The target is a histidine kinase from Amycolatopsis.

Target sequence, possibly a single domain: MTRATQKLVEVLLTVEARIAVLRTQLTDGTATPGQQREFADKVEEVVDLLRTRADDIDAGIVAAPSHLLRTE

Starting nanobody binder, numbered sequentially along the chain: EVQLVESGGGVVQPGGSLRLSCAASGFDISDDLLSWVRQAPGKGPEWVSSIIPDGDGTLYADSVKGRFTISRDNSKNTLYLQMNSLRPEDTALYYCARDLWDFSSSDSSGLFLHSSQGTLVTVSS

In silico complex, binder last:
Amino acid sequence: MTRATQKLVEVLLTVEARIAVLRTQLTDGTATPGQQREFADKVEEVVDLLRTRADDIDAGIVAAPSHLLRTE
Amino acid sequence: EVQLVESGGGVVQPGGSLRLSCAASGFDISDDLLSWVRQAPGKGPEWVSSIIPDGDGTLYADSVKGRFTISRDNSKNTLYLQMNSLRPEDTALYYCARDLWDFSSSDSSGLFLHSSQGTLVTVSS
């Protein structure tokens, strides 16, 4: 796994932990509007990271994932 | 400079128990969401457990729920993972990490793995 890909995987692990937090808060009825909005704002950042990385792969700036290199 | 040093791994039989430790320096662990992440041989990293500030909010992956307990001792600036009823599929290198929720730099993943070594847990009969 490339270094750039490893960093994105780590971002997704962070998101996974934060999803578990919000899911528990919603289930327990303790999720505040502020917490929900903060989560939404961070999800928007992740969307931007994913789209930028896809563009960088297309431009040859970041190494393509191995399955893309195998699609013939 | 921030450091996280994992210890307590080893070889144990199925059904056994281990307690992992993560000694932190350079920051106060009471201020951060802290996580355990594991990586089995030939697999990608997997989130295991997190603890929120205050010590009462604990979260677990479904695969470890009911068997593992995350905790921290703020006076020792140390995070723990008590692992009970261990199974062969729990075999992995275990890391602790700060979850910073901050993606603003090219080196930031939001999950900050400052210790490069982890601690190895092997569960085999």

Every structure and every verdict on binding here comes from computation, not from experiment.

Round 1. What does S50T+I52L+S109Y do to the starting binder?

Prediction: The modelled interaction gets weaker. Binder S109 originally lies against target K7 and E10, hydrogen bonding to E10, while binder S50 and I52 graze target A17 and V21, respectively. The variant cannot be placed reliably, so its contacts offer no explanation. The starting design remains the running best.

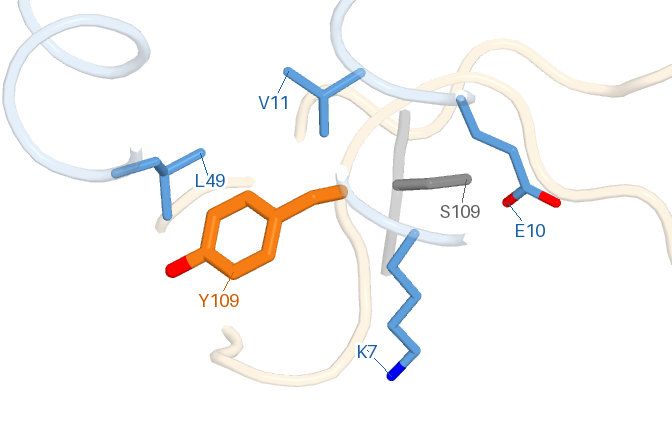
Binder S109Y is shown with the old side chain in gray, the new one in orange, and target K7, E10, V11 and L49 in blue. Only one of the repeated predictions is pictured each time, with dashes for its possible hydrogen bonds; a bond that most other predictions lack is treated as absent in the text.

Round 2. How does the starting binder respond to S105N+S108G+L111V?

Prediction: The modelled interaction gets stronger, and this becomes the running best. Binder N105 gains a backbone hydrogen bond with target K7, which binder G108 brushes. At binder position 111, leucine touches target E10 and L13 and has a backbone hydrogen bond with T14; the shorter valine sits against target K7, E10 and V11.

Binder F112 now covers target E10, L13 and T14, while binder S109 lets go of E10. The loop appears to settle differently on the helical surface, though no single substitution can take the credit.

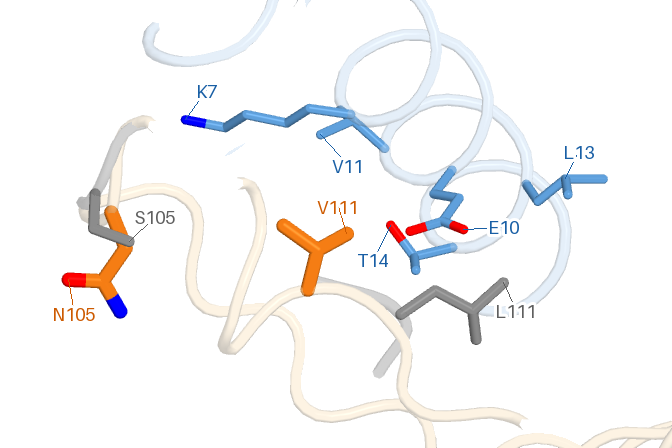
Binder L111V and S105N are shown with target K7, E10, V11, L13 and T14.

Round 3. What happens when the running best receives V111N+H114K?

Prediction: The modelled interaction weakens, and both substitutions are dropped. Binder N111 only grazes target T14, giving up valine's contacts with K7, E10 and V11. Binder K114 loses histidine's hydrogen bond to target E10 and finds no lasting partner, despite its complementary charge. Either loss could be responsible.

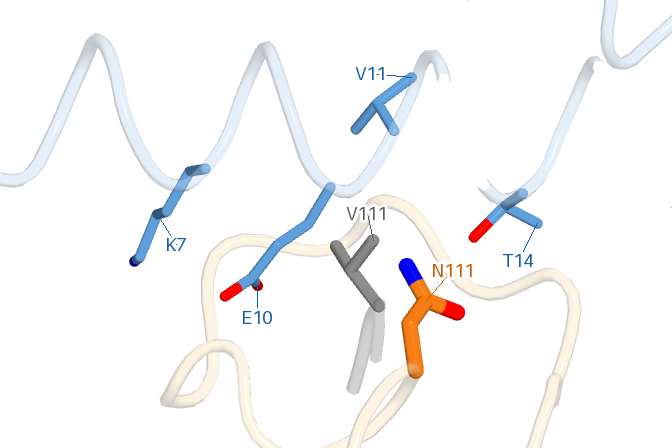
Binder V111N is shown with target K7, E10, V11 and T14.

Round 4. What is the effect of I52D+L59D?

Prediction: The modelled interaction gets much weaker, so the running best stands. Binder L59 normally rests on target A20 and V21, and binder I52 just reaches V21. The variant has no dependable placement, but two carboxylates plausibly suit this nonpolar patch poorly, since burying a charge means stripping away its water.

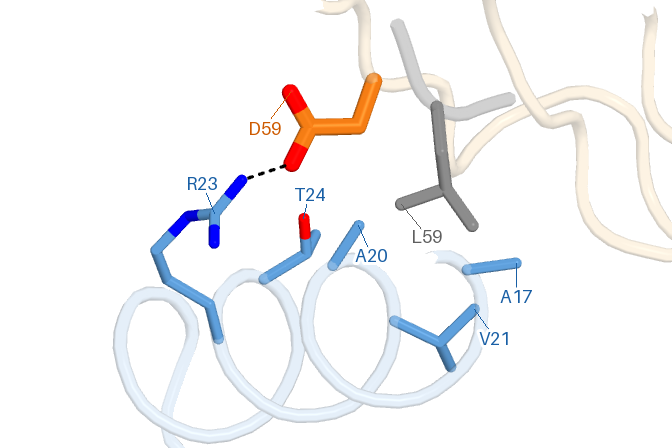
Binder L59D is shown with target A17, A20, V21, R23 and T24.

Round 5. How does S35N+D99A fare?

Prediction: A weaker modelled interaction results, and neither substitution is kept. Binder A99 retains the contact with target T14 and the backbone hydrogen bond with R18, but cannot form aspartate's salt bridge to R18. Binder position 35 skims target A17 either way. The missing charge pair is a likely cause, apparently outweighing new contacts from binder L33 and L59.

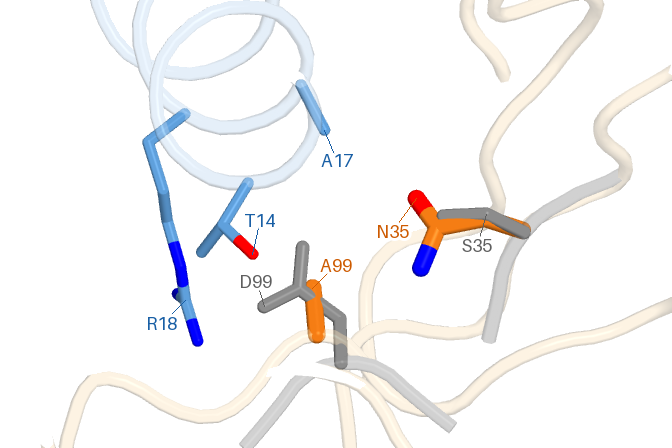
Binder D99A and S35N are shown with target T14, A17 and R18.

Round 6. What follows from I29V+V111L?

Prediction: The modelled interaction gets weaker, leaving the running best unchanged. Binder position 29 has no stable contact before or after. Binder L111 keeps target V11 but loses K7 and E10. Hydrogen bonds also vanish between binder F103 and N105 and target K7, and between binder H114 and target E10. The longer leucine may shift the surrounding loop.

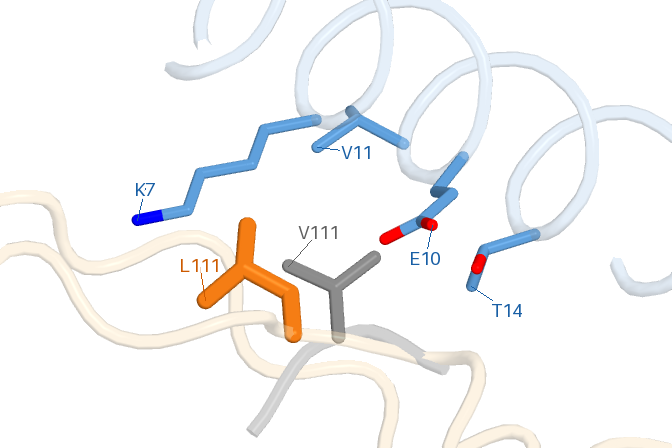
Binder V111L is shown with target K7, E10, V11 and T14.

Round 7. What does L59Y+F112L do?

Prediction: The modelled interaction strengthens, and both substitutions enter the running best. Binder Y59 keeps leucine's contacts with target A20 and V21 and extends to T24. Binder L112 covers target E10, L13 and T14, just as phenylalanine does. The gain could reflect tyrosine's reach or an easier fit for the flexible leucine; this round cannot separate them.

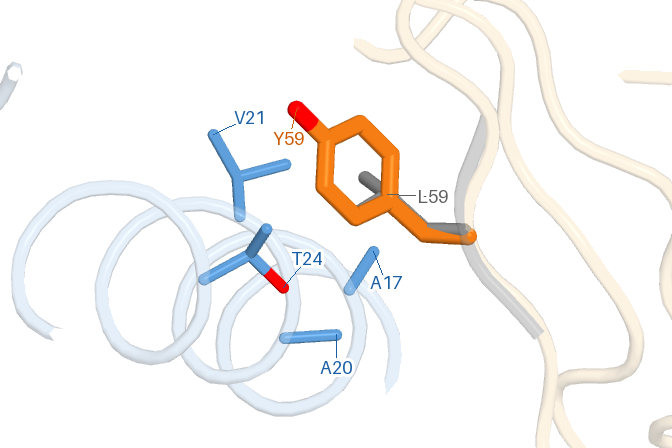
Binder L59Y is shown with target A17, A20, V21 and T24.

Round 8. How does the running best respond to D107K+G108Y?

Prediction: Its modelled interaction gets weaker, so the pair is set aside. Binder Y108 leans on target K7, which glycine only brushes, while binder K107 loses aspartate's faint contact with target R3. Elsewhere, binder D99 and F103 lose their backbone hydrogen bonds with target R18 and K7, and F103 leaves target L49. Added bulk, or a positive charge near target R3 and K7, may unsettle the loop.

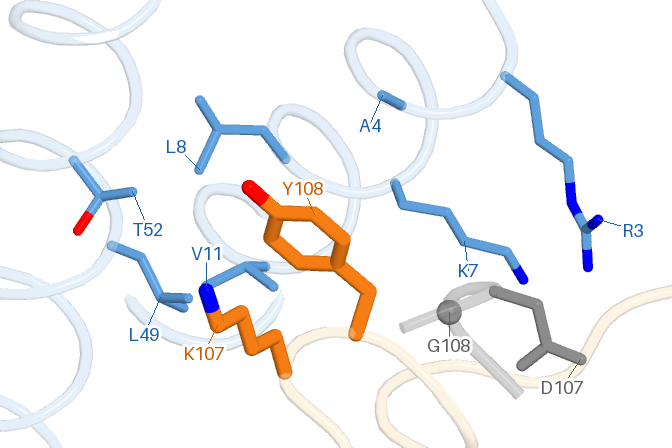
Binder G108Y and D107K are shown with target R3, A4, K7, L8, V11, L49 and T52.

Round 9. What comes of G108S+V111L?

Prediction: The modelled interaction weakens, and the running best holds. Binder S108 loses glycine's light touch on target K7 and E10. Binder L111 trades target E10 and V11 for L13 and T14, while binder L112 loses T14. Both backbone hydrogen bonds with target K7 disappear. Together with round 6, this suggests that valine fits better, although leucine is not tested alone in either.

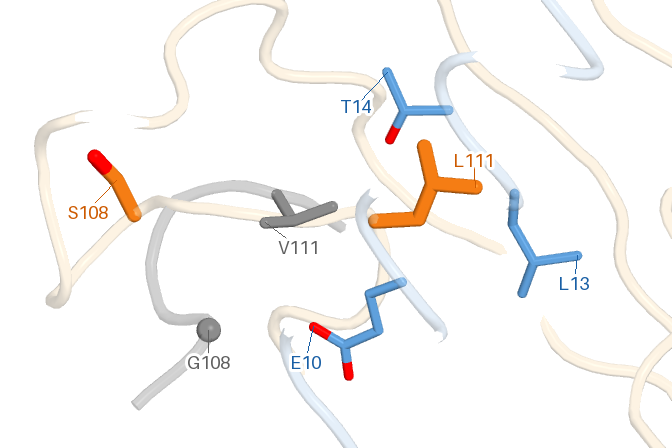
Binder V111L and G108S are shown with target E10, L13 and T14, with the old binder laid onto the new pose.

Round 10. What is the effect of Y59F+L100V+H114F?

Prediction: The modelled interaction becomes far weaker, and nothing is carried forward. Binder F114 touches target E10 but cannot supply histidine's hydrogen bond. Binder F59 keeps target V21 and T24 but loses A20, and binder V100 loses a marginal contact with target R18. Binder P45 also leaves target V9, and binder F103 loses target L49 and its bond with K7. The cost may be spread across these losses.

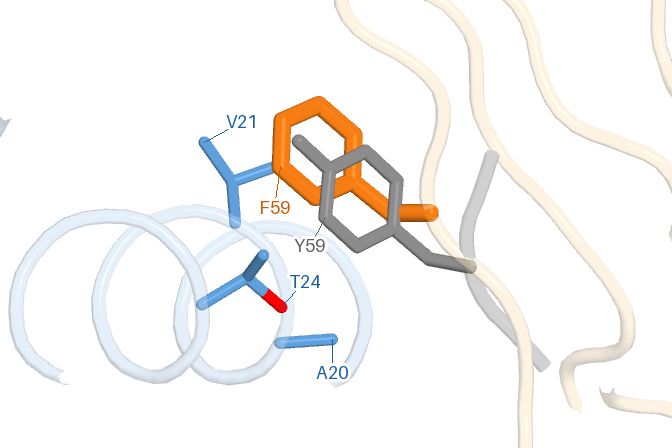
Binder Y59F is shown with target A20, V21 and T24.

Round 11. How does Y59G+D99S+N105S fare?

Prediction: The modelled interaction weakens sharply, and the running best stays. Lacking a side chain, binder G59 scarcely reaches target A20 and V21 and loses T24. Binder S99 loses both the salt bridge and the backbone hydrogen bond with target R18, whereas binder S105 preserves the backbone bond with target K7. Binder L112 slips off target L13 and T14. New backbone bonds with target E10 apparently cannot compensate.

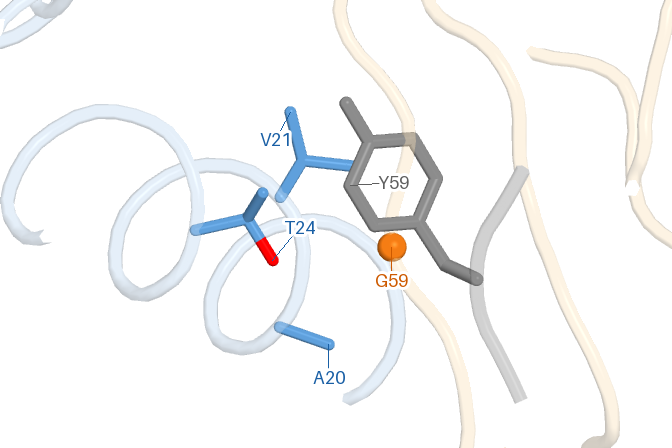
Binder Y59G is shown with target A20, V21 and T24.

Round 12. What happens with S35T+L112Q?

Prediction: The modelled interaction gets much weaker, and both are discarded. Binder T35 grazes target A17 as serine does, but binder Q112 abandons leucine's contacts with target E10, L13 and T14. Although binder L113 now touches E10, hydrogen bonds with target K7 and E10 are lost. A polar amide is probably a poor replacement for leucine beside the nonpolar target L13.

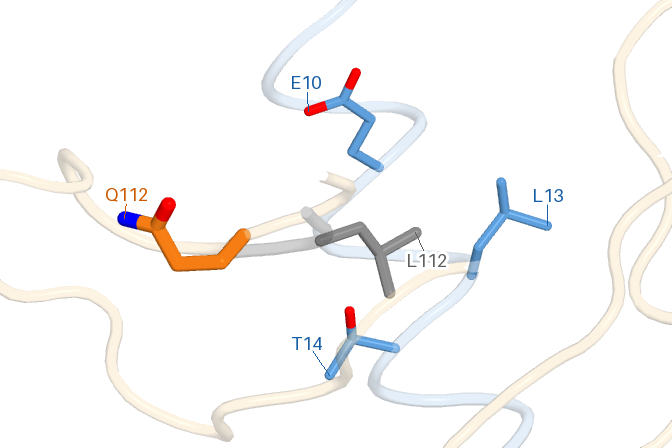
Binder L112Q is shown with target E10, L13 and T14.

Round 13. What does L33Q+Y59I+W101D do?

Prediction: A far weaker modelled interaction leaves the running best in place. Before the change, binder W101 spans target T14, V15, R18, F39 and K42, with a backbone hydrogen bond to K42. Binder L33 touches target R18, and binder Y59 covers target A20, V21 and T24. No reliable complex emerges afterward. Swapping a broad aromatic ring for a small charged group is the leading suspect, though the other substitutions may contribute.

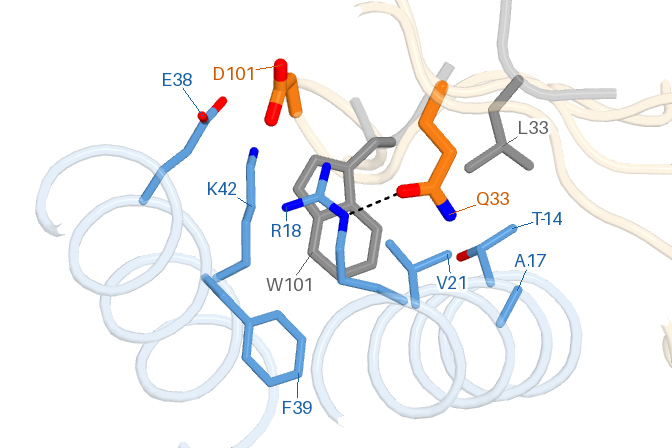
Binder W101D and L33Q are shown with target T14, A17, R18, V21, E38, F39 and K42.

Round 14. What follows from Y59L+S106D+V111L?

Prediction: The modelled interaction weakens greatly, and none of the three is kept. Binder D106 turns a glancing contact with target K7 into a salt bridge. However, binder L59 loses target T24, binder L111 exchanges target E10 and V11 for T14, and binder H114 loses its bond to E10. The new charge pair seems unable to offset the disturbance around it.

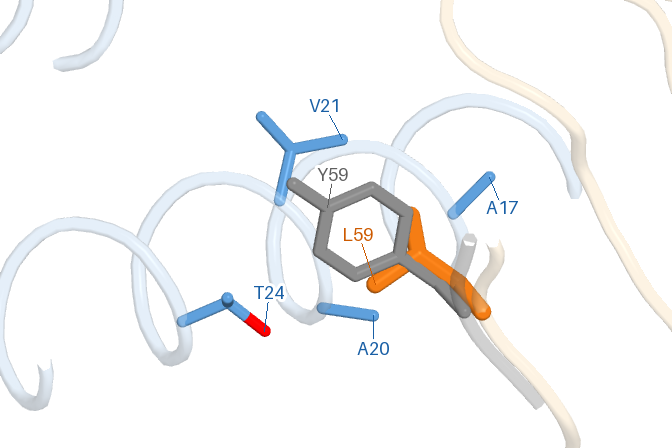
Binder Y59L is shown with target A17, A20, V21 and T24.

Round 15. How does the running best respond to Y59L+D107S?

Prediction: The modelled interaction gets much weaker, so the pair is dropped. Binder L59 still reaches target A20, V21 and T24. Binder S107 loses a faint contact with target R3, and binder F103 loses its backbone hydrogen bond with target K7. These modest changes do not readily explain so large a decline.

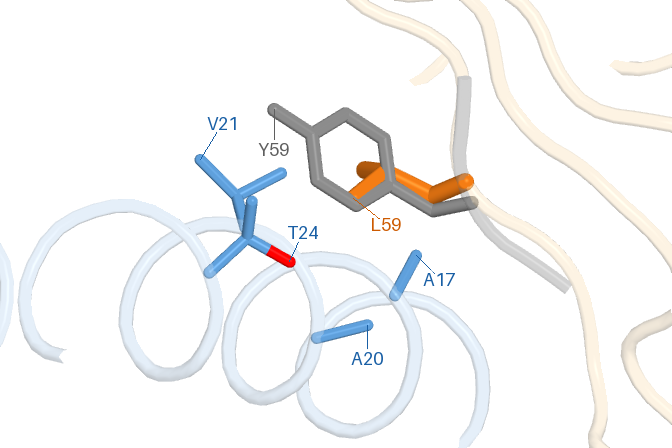
Binder Y59L is shown with target A17, A20, V21 and T24.

Round 16. What comes of D32N+L33F+Y59L?

Prediction: The modelled interaction gets stronger, making this the running best. Where binder L33 touches only target R18, F33 spreads across A17, R18 and V21. Binder position 32 has no lasting contact in either form. Binder L59 gives up target T24, binder I52 leaves target V21, and binder D99 loses its backbone bond with target R18 but keeps the salt bridge.

The broader ring at position 33 plausibly outweighs these losses, though it is not tested alone. Y59L also appears in rounds 14 and 15, so the accompanying substitutions seem to matter greatly.

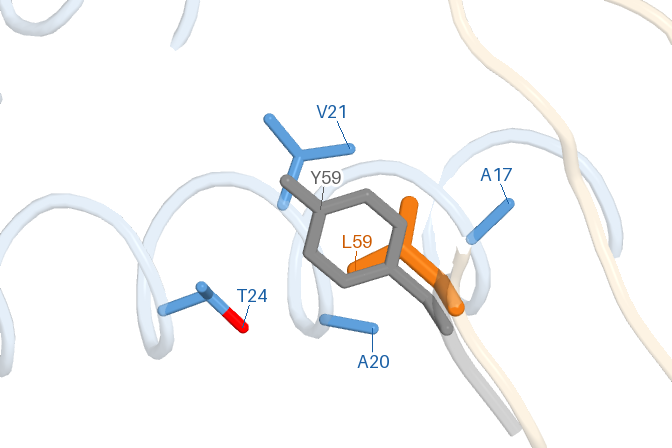
Binder Y59L is shown with target A17, A20, V21 and T24.

The overall best is the round 16 design, which carries D32N+L33F+S105N+S108G+L111V+F112L, with position 59 back at leucine. Its modelled interaction is far stronger than that of the starting binder, and confidence in its predicted interface is moderate.

Final sequence: EVQLVESGGGVVQPGGSLRLSCAASGFDISDNFLSWVRQAPGKGPEWVSSIIPDGDGTLYADSVKGRFTISRDNSKNTLYLQMNSLRPEDTALYYCARDLWDFSNSDGSGVLLHSSQGTLVTVSS

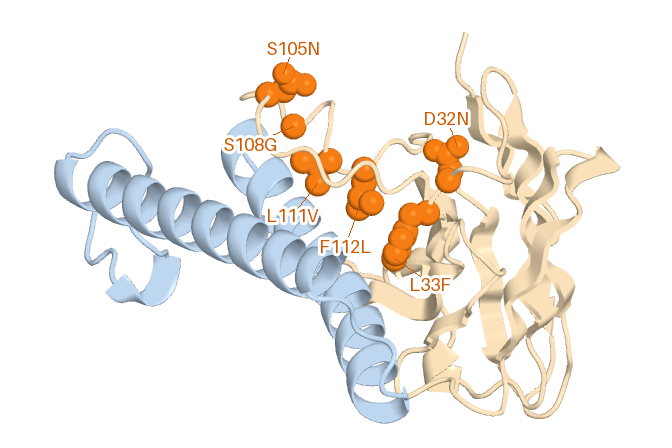
The whole final complex is shown with the target in pale blue, the binder in pale orange, and side chains that differ from the start as orange spheres.

Against this target, the predictions favor nonpolar coverage of the helical face, supported by a few polar links. Two large aromatics appear central: binder W101 over target T14, V15, R18, F39 and K42, and binder F103 over target V11, K42, E45 and L49. Binder P45 meets target V9 and L13, and binder W47 meets target E16, A17 and A20, although the case for P45, W47 and F103 rests on contacts alone. Around target A17 to T24, the favored binder has phenylalanine at 33 and, depending on context, leucine or tyrosine at 59. Around target E10 to T14, it has compact valine at 111 and a hydrophobic residue such as leucine at 112.

The favored polar links are an acid at binder 99 for target R18, a hydrogen-bonding histidine at binder 114 for target E10, and backbone bonds from binder 103 and 105 to target K7, in a loop that retains D107 and G108. Bearing in mind that every substitution is tested alongside others, the predictions argue against acids at binder 52, 59 or 101, glycine at 59, polar amides at 111 or 112, leucine at 111, bulk at 108, and removal of the negative charge at 99 or 107.